The target is a DUF6197 family protein from Catenulispora. Its site spans helices and loops, mixing acidic side chains with aromatic and aliphatic ones.

Target sequence: MADLSAQVDSDLEHAARVILRNGLNQGSLYDYEQADQDKIPLKDCRVCGLGTIHIVISGTPSPNRWSSDRYNAVIDRINDYMWIHHTGYTLPKWNDEPGRTADQVAELLRSAAAWRPTPTEALADTCALVPA

Starting 67-residue minibinder: MSEPMTREERYDAYPIGREVGAEYGPERVDLAQRLAARLVTRVWGEDMTEEEFRAKLRAEVEAVLAR

Co-folded model of the target and the binder:
């Protein structure tokens, strides 16, 4: 069964296209000035890496108010990837580092989409009991 | 602490993951830290207290350990 995994790949690739189209926002899920002052539709505002995932999954960069298997699987894939390749960072923290670019966020999202964890890297395998 | 976690507190879920993981043993710290990063990101933007976050994290750890 890999239907959810394929959906996660597609969602992350789509999210990368969205942030490249809209541009990067830091400090919040989307650029509130674009929405409030320039009256740009929420889905077209600059977004952070999490905000672009929200657009793909729910059509809006706004905070997720309910979970779904699809949303959780996307979030879990990107954070598991970052545990291995950017240890010490969550997606929001990494997004907000000074000098971050939309291209870098898009590349992170695409890299997570292509990533296939080894058994040791997979979270289920890290749960093995350790002998006393 | 009944106040929602600040953005600064949410940036670094790993200290919370370490503390919660240690409740289950030193060998569970990495698991709990990975789950904390997942959880804080999943719920980003929700009003959640640290106590609520820790409770949800414990539930996640226990669910993984129970299989």
């Amino acid at each position: 069964m890999a239907d959810l995994s394929a959906q996660v790949d597609s969602d992350l690739e789509h999210a990368a296209r969205v942030i490249l189209r809209n541009g990067l926002n830091q400090g919040s899920l989307y650029d509130y000035e674009q929405a409030d002052q320039d009256k740009i539709p929420l889905k077209d505002c600059r977004v952070c890496g999490l905000g672009t995932i929200h657009i793909v999954i729910s059509g809006t960069p706004s905070p997720n108010r309910w979970s779904s298997d699809r949303y959780n699987a996307v979030i879990d894939r990107i954070n598991d990837y970052m545990w291995i390749h950017h240890t010490g960072y969550t997606l929001p923290k990494w997004n907000d580092e000074p000098g971050r670019t939309a291209d870098q966020v898009a590349e992170l999202l695409r890299s997570a989409a292509a990533w296939r964890p080894t058994p040791t890297e997979a979270l289920a395998d890290t749960c093995a009991l350790v002998p006393a | 602490m009944s106040e929602p976690m600040t953005r600064e507190e949410r940036y670094d879920a790993y200290p919370i993951g370490r503390e919660v993981g240690a409740e289950y043993g030193p060998e569970r710290v990495d698991l709990a830290q990975r789950l904390a990063a997942r959880l804080v990101t999943r719920v980003w933007g929700e009003d959640m207290t640290e106590e609520e976050f820790r409770a949800k994290l414990r539930a996640e750890v226990e669910a993984v350990l129970a299989r």

Every structure and binding change here is a computer prediction, with nothing measured at the bench. Each candidate mutates the parent, the best binder so far. Mutated residues belong to the binder, and their contact partners to the target.

## Candidate 1

Q: In helix 1, Tyr14 touches Trp83, Gly88 and Tyr89; in helix 2, Ala37 grazes Asn79 and Thr90. Is Tyr14→Trp/Ala37→Val predicted to bind less well than the parent?

A: Yes, less well. Val37 rests against Asn79 and Thr90, but Trp14 loses Tyr89, including a backbone hydrogen bond. Either larger side chain may fit poorly.

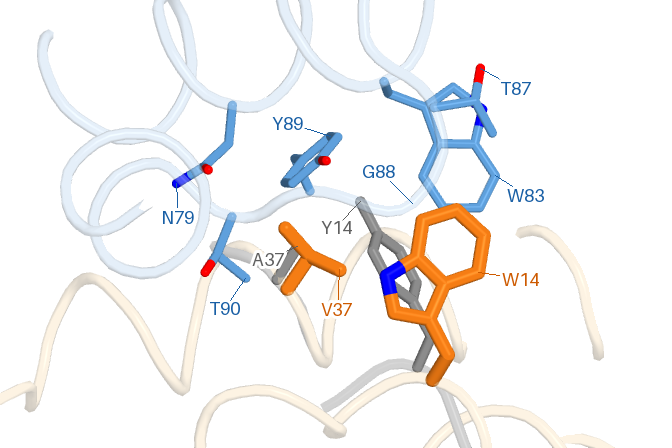
Tyr14→Trp/Ala37→Val near Asn79, Trp83 and Tyr89, with old side chains gray, new ones orange and target residues blue. In every panel, a dashed line is a polar contact in that particular model; a bond that most other predictions lack is treated as absent in the text.

## Candidate 2

Q: Asp30, in helix 2, leans on Trp83. Before I order Asp30→Met, does it hurt predicted binding?

A: No, it is essentially neutral, so the parent stays. Methionine also touches Trp83, suggesting this contact needs no charge.

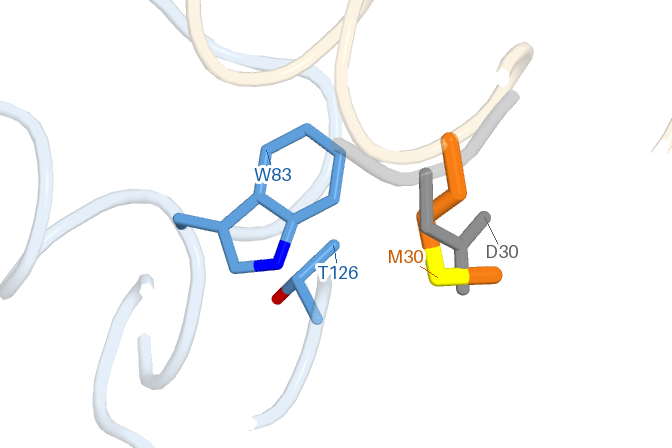
Asp30→Met with target Trp83 and Thr126.

## Candidate 3

Q: Leu65, in helix 3, has no consistent partner. What does Leu65→Thr do to affinity?

A: Predicted affinity holds steady, and the parent stays. Threonine also lacks a partner, probably explaining the indifference.

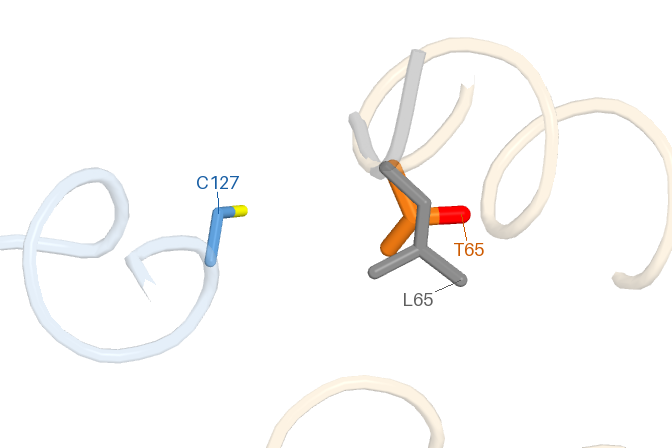
Leu65→Thr with target Cys127.

## Candidate 4

Q: In helix 2, Asp30 touches Trp83 and Leu35 touches Leu123. Predict the consequence of Asp30→Met/Leu35→Asn for engagement.

A: Weaker engagement is expected. Met30 keeps Trp83, but polar Asn35 leaves Leu123. Since Met30 alone is neutral, that lost hydrophobic contact is the likely cause.

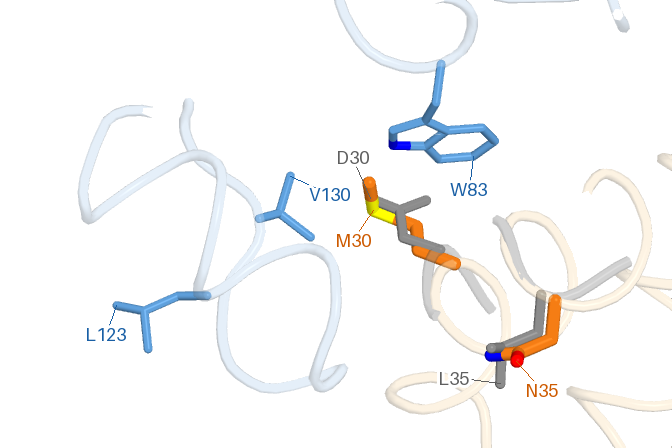
Asp30→Met/Leu35→Asn with target Trp83, Leu123 and Val130.

## Candidate 5

Q: In helix 2, Arg34 and Arg42 form salt bridges with Asp80 and Asp76, respectively. Is Arg34→Asp/Arg42→Tyr predicted to bind less well?

A: Yes, far less well, with no reliable placement. Both positive charges disappear, and Asp34 may repel target Asp80.

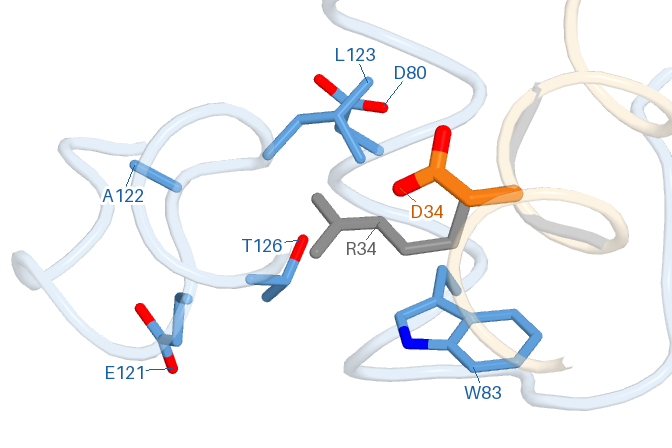
Arg34→Asp laid onto the parent's pose, with target Asp80, Trp83 and Glu121.

## Candidate 6

Q: Besides Asp76, Arg42 contacts Tyr71, Asn72 and Ile75. Before I order Arg42→Thr, does it hurt predicted binding?

A: No, it helps, and this becomes the parent. Thr42 only brushes Ile75, while binder Asp12 gains a salt bridge to Lys93. The smaller residue may let the binder settle differently.

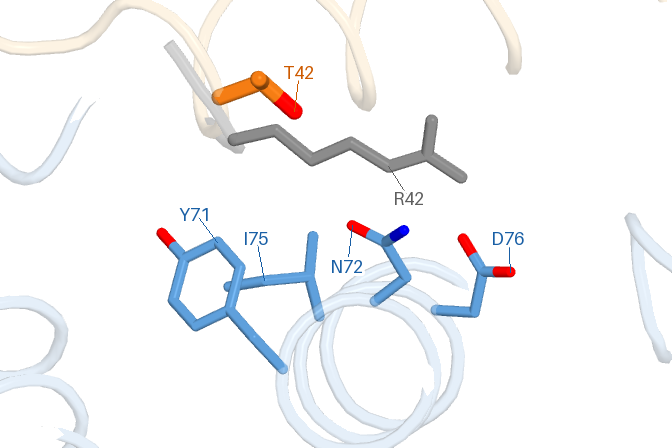
Arg42→Thr with target Tyr71, Asn72, Ile75 and Asp76.

## Candidate 7

Q: Helix 2 neighbours Gln33 and Arg34 both touch Trp83, and Arg34 pairs with Asp80. What does Gln33→Met/Arg34→Lys do to affinity?

A: It lowers predicted affinity. Both keep Trp83, and Lys34 hydrogen-bonds to Thr126, but the Asp80 bridge disappears. Arginine's reach may matter, though Met33 could contribute.

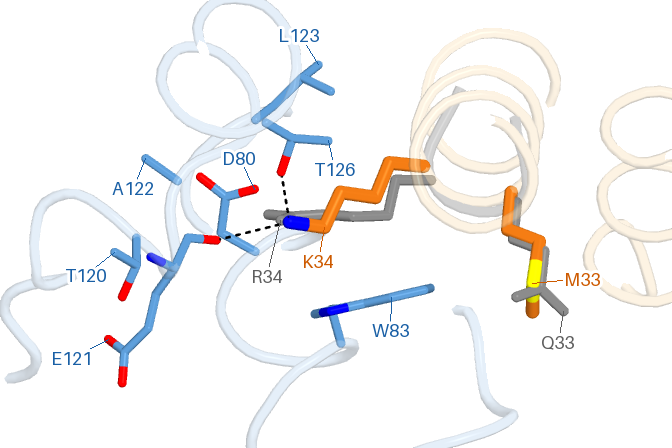
Gln33→Met/Arg34→Lys with target Asp80, Trp83 and Thr126.

## Candidate 8

Q: Tyr14 touches Trp83, Gly88 and Tyr89, now without its hydrogen bond; Leu65 has no steady partner. Predict the consequence of Tyr14→Phe/Leu65→Phe.

A: Stronger engagement is expected, and both mutations carry forward. Phe14 adds Thr90, and Phe65 reaches Val130. Shedding an idle hydroxyl and extending hydrophobic contact could each help.

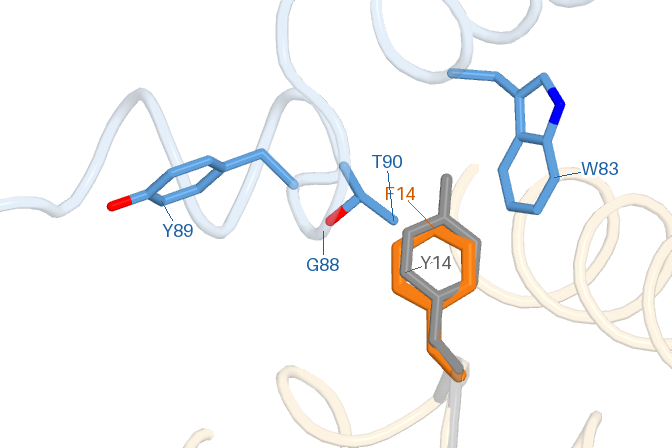
Tyr14→Phe with target Trp83, Gly88, Tyr89 and Thr90.

## Candidate 9

Q: In helix 1, Arg7 touches Gly27, while Phe14 lies against Trp83 and the Gly88–Thr90 loop. Is Arg7→Trp/Phe14→Lys predicted to bind less well?

A: Yes, less well. Trp7 keeps Gly27, but Lys14 retains only Trp83. A flexible, charged chain probably fills this space less effectively than a ring.

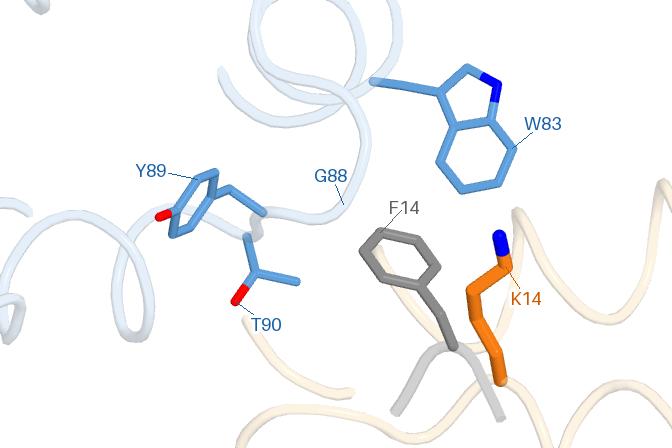
Phe14→Lys with target Trp83, Gly88, Tyr89 and Thr90.

## Candidate 10

Q: Thr42 grazes Tyr71 and Ile75; loop residue Trp44 nestles against Leu29, Leu50 and Pro92. Before I order Thr42→Arg/Trp44→Glu, does it hurt?

A: Yes, predicted binding suffers. Arg42 regains its Asp76 bridge, while Glu44 loses Pro92. Placing charge among leucines and undoing a favorable mutation may both cost.

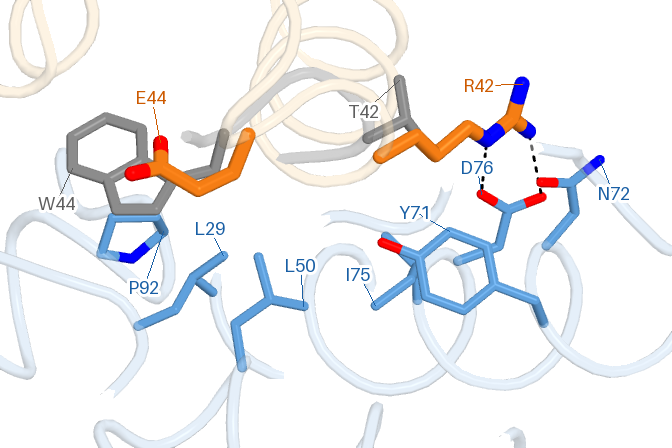
Thr42→Arg/Trp44→Glu with target Leu29, Leu50, Asp76 and Pro92.

## Candidate 11

Q: Along helix 2, Arg34 pairs with Asp80 and Arg38 with Asp76. What does Arg34→Ile/Arg38→Asn do to affinity?

A: Predicted affinity falls sharply, and the binder's position becomes uncertain. The likely reason is that neither replacement complements the acidic patch.

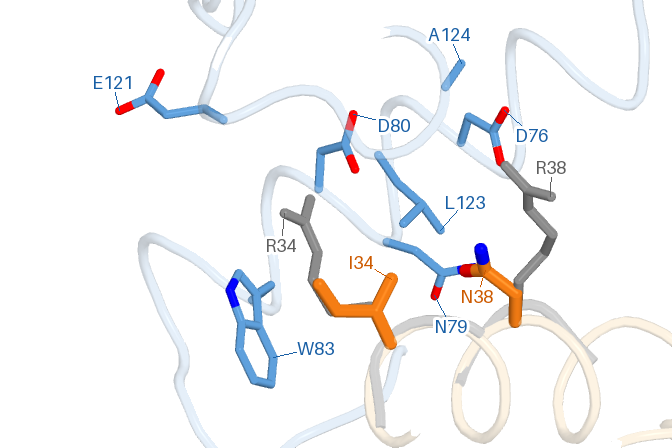
Arg34→Ile/Arg38→Asn laid onto the parent's pose, with target Asp76, Asp80 and Leu123.

## Candidate 12

Q: Arg34 contacts Asp80, Trp83, Glu121 and Leu123; Ala37 skims Asn79 and Thr90. Predict the consequence of Arg34→Phe/Ala37→Lys.

A: Much weaker engagement is expected, with no dependable arrangement. Phenylalanine cannot form a salt bridge, and lysine may crowd alanine's space.

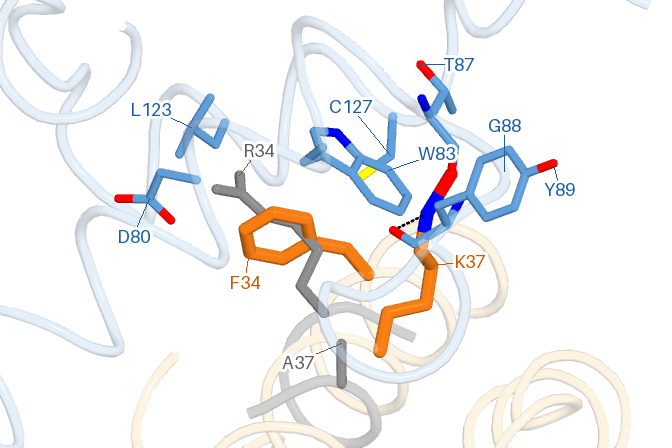
Arg34→Phe/Ala37→Lys with target Asp80, Trp83 and Leu123.

## Candidate 13

Q: Leu35 lightly contacts Leu123 and Cys127, and Phe65 rests on Val130. Is Leu35→Glu/Phe65→Leu predicted to bind less well?

A: Yes, far less well, leaving the contacts uncertain. Earlier parents tolerate Leu65, so suspicion falls on Glu35, which brings charge to a hydrophobic spot.

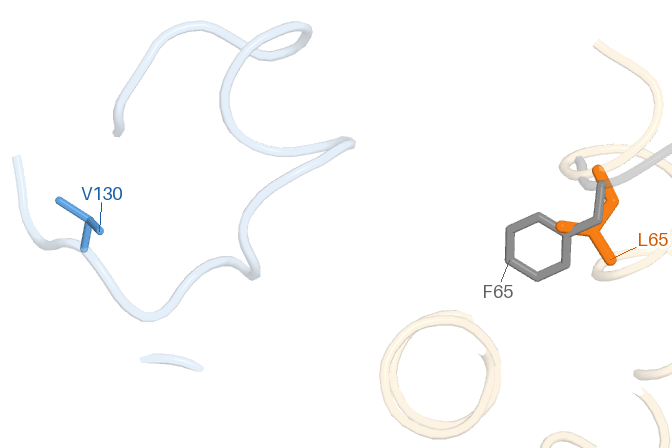
Phe65→Leu with target Val130.

## Candidate 14

Q: Glu60, in helix 3, makes no lasting target contact. Before I order Glu60→Ala, does it hurt?

A: Yes, predicted binding suffers badly, and no trustworthy complex emerges. The contacts do not explain this.

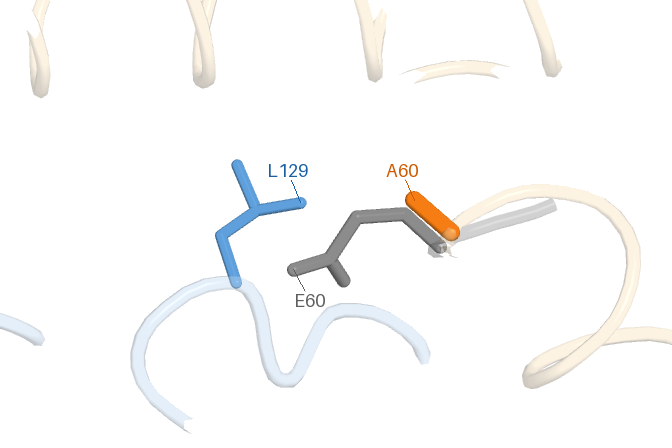
Glu60→Ala with target Leu129.

## Candidate 15

Q: Phe14 contacts Trp83 and Gly88–Thr90, and Phe65 contacts Val130. What does Phe14→Arg/Phe65→Trp do to affinity?

A: It lowers predicted affinity. Arg14 merely grazes Gly88, and Trp65 only brushes Ala132. Poorer packing at either position could be responsible.

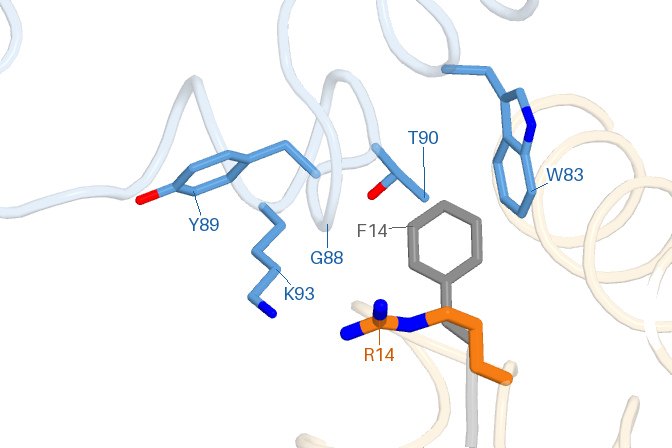
Phe14→Arg with target Trp83, Gly88 and Lys93.

## Candidate 16

Q: Val43, in helix 2, lacks a steady partner; loop residue Glu46 skims Pro63, Asn64 and Arg65. Predict the consequence of Val43→Thr/Glu46→Phe.

A: Stronger engagement is expected, and both mutations carry forward. Phe46 settles against all three residues, while Thr43 finds no regular partner. The ring's broad surface probably helps, though neither mutation is tested alone.

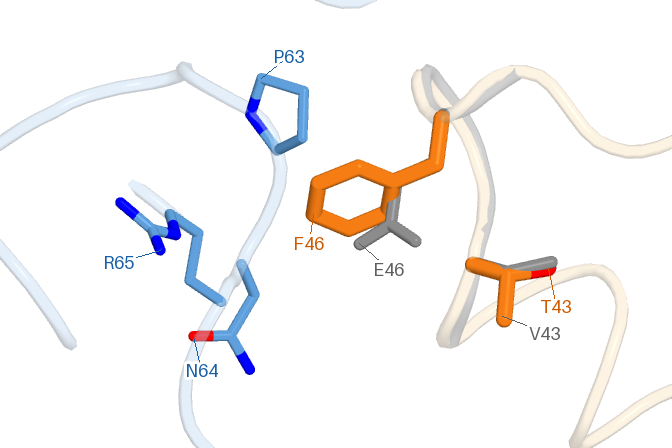
Val43→Thr/Glu46→Phe with target Pro63, Asn64 and Arg65.

## Candidate 17

Q: Neither Arg10, in helix 1, nor Glu60 consistently touches the target. Is Arg10→Lys/Glu60→Ala predicted to bind less well?

A: No, it is predicted to bind better and becomes the parent. Lys10 remains without a partner, Ala60 meets Leu129, and binder Arg38 gains packing against Asp76 and Asn79. Alanine may suit the leucine, but it fares badly in candidate 14, so its effect apparently depends on Lys10 or the newer parent.

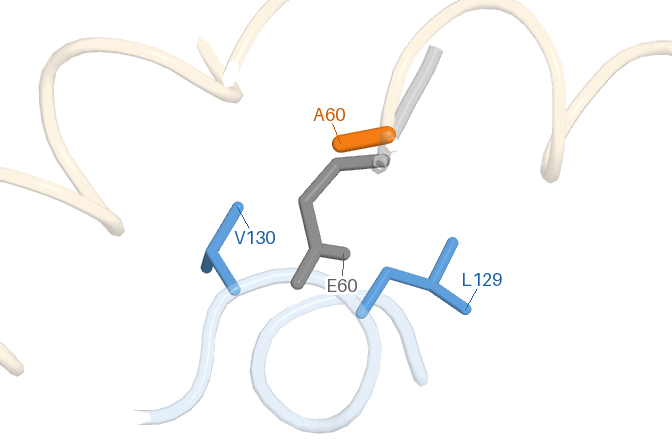
Glu60→Ala with target Leu129 and Val130.

## Candidate 18

Q: Arg38 now bridges Asp76 and Asp80 and hydrogen-bonds to Thr126 and Leu123's backbone. Before I order Arg38→Glu, does it hurt?

A: Yes, predicted binding suffers greatly. Glu38 hydrogen-bonds to Asn79 and Thr126 but sits near both aspartates, probably turning attraction into repulsion.

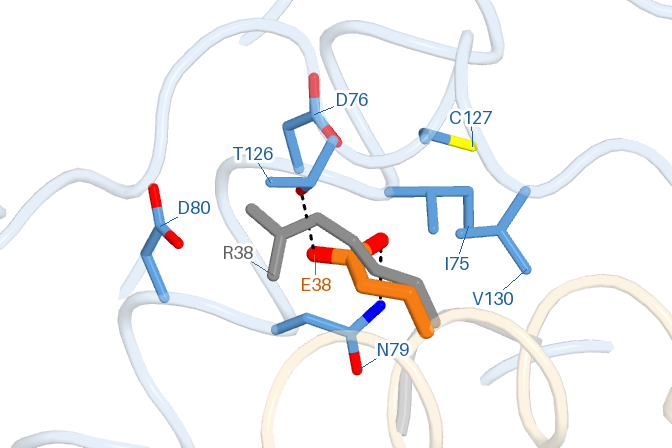
Arg38→Glu with target Asp76, Asn79, Asp80 and Thr126.

## The resulting design

Candidate 17 is best overall, with a confidently modelled interface and far better predicted binding than the start. It carries Arg10→Lys/Tyr14→Phe/Arg42→Thr/Val43→Thr/Glu46→Phe/Glu60→Ala/Leu65→Phe.

Final sequence: MSEPMTREEKYDAFPIGREVGAEYGPERVDLAQRLAARLVTTTWGFDMTEEEFRAKLRAAVEAVFAR

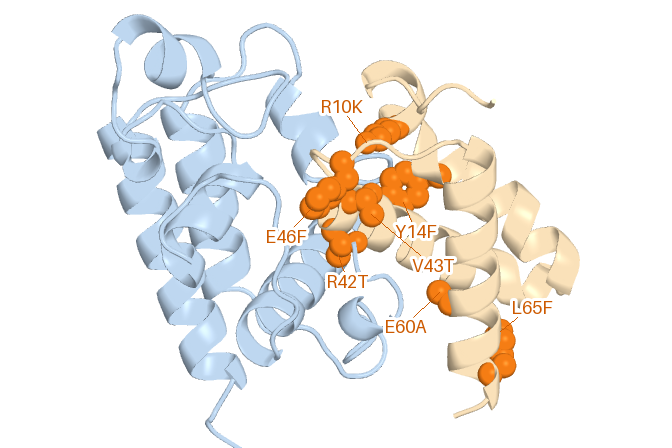
The final complex, with the target pale blue, the binder pale orange and side chains that differ from the start as orange spheres.

The predictions favor binder arginines at 34 and 38, facing target Asp76 and Asp80. Around them they favor aromatic rings: Phe14 against Trp83 and Gly88–Thr90, Trp44 against Leu29, Leu50 and Pro92, and Phe46 against Pro63–Arg65. They also prefer hydrophobic Leu35, small Ala37 and threonine over arginine at 42, while Ala60 is favored only in context.

They disfavor acids at binder positions 34 and 38, polar residues at 35, charge at 14 or 44, and bulk at 37. Most of these preferences come from paired mutations, so those at 38 and 42, each tested alone, rest on the most direct evidence.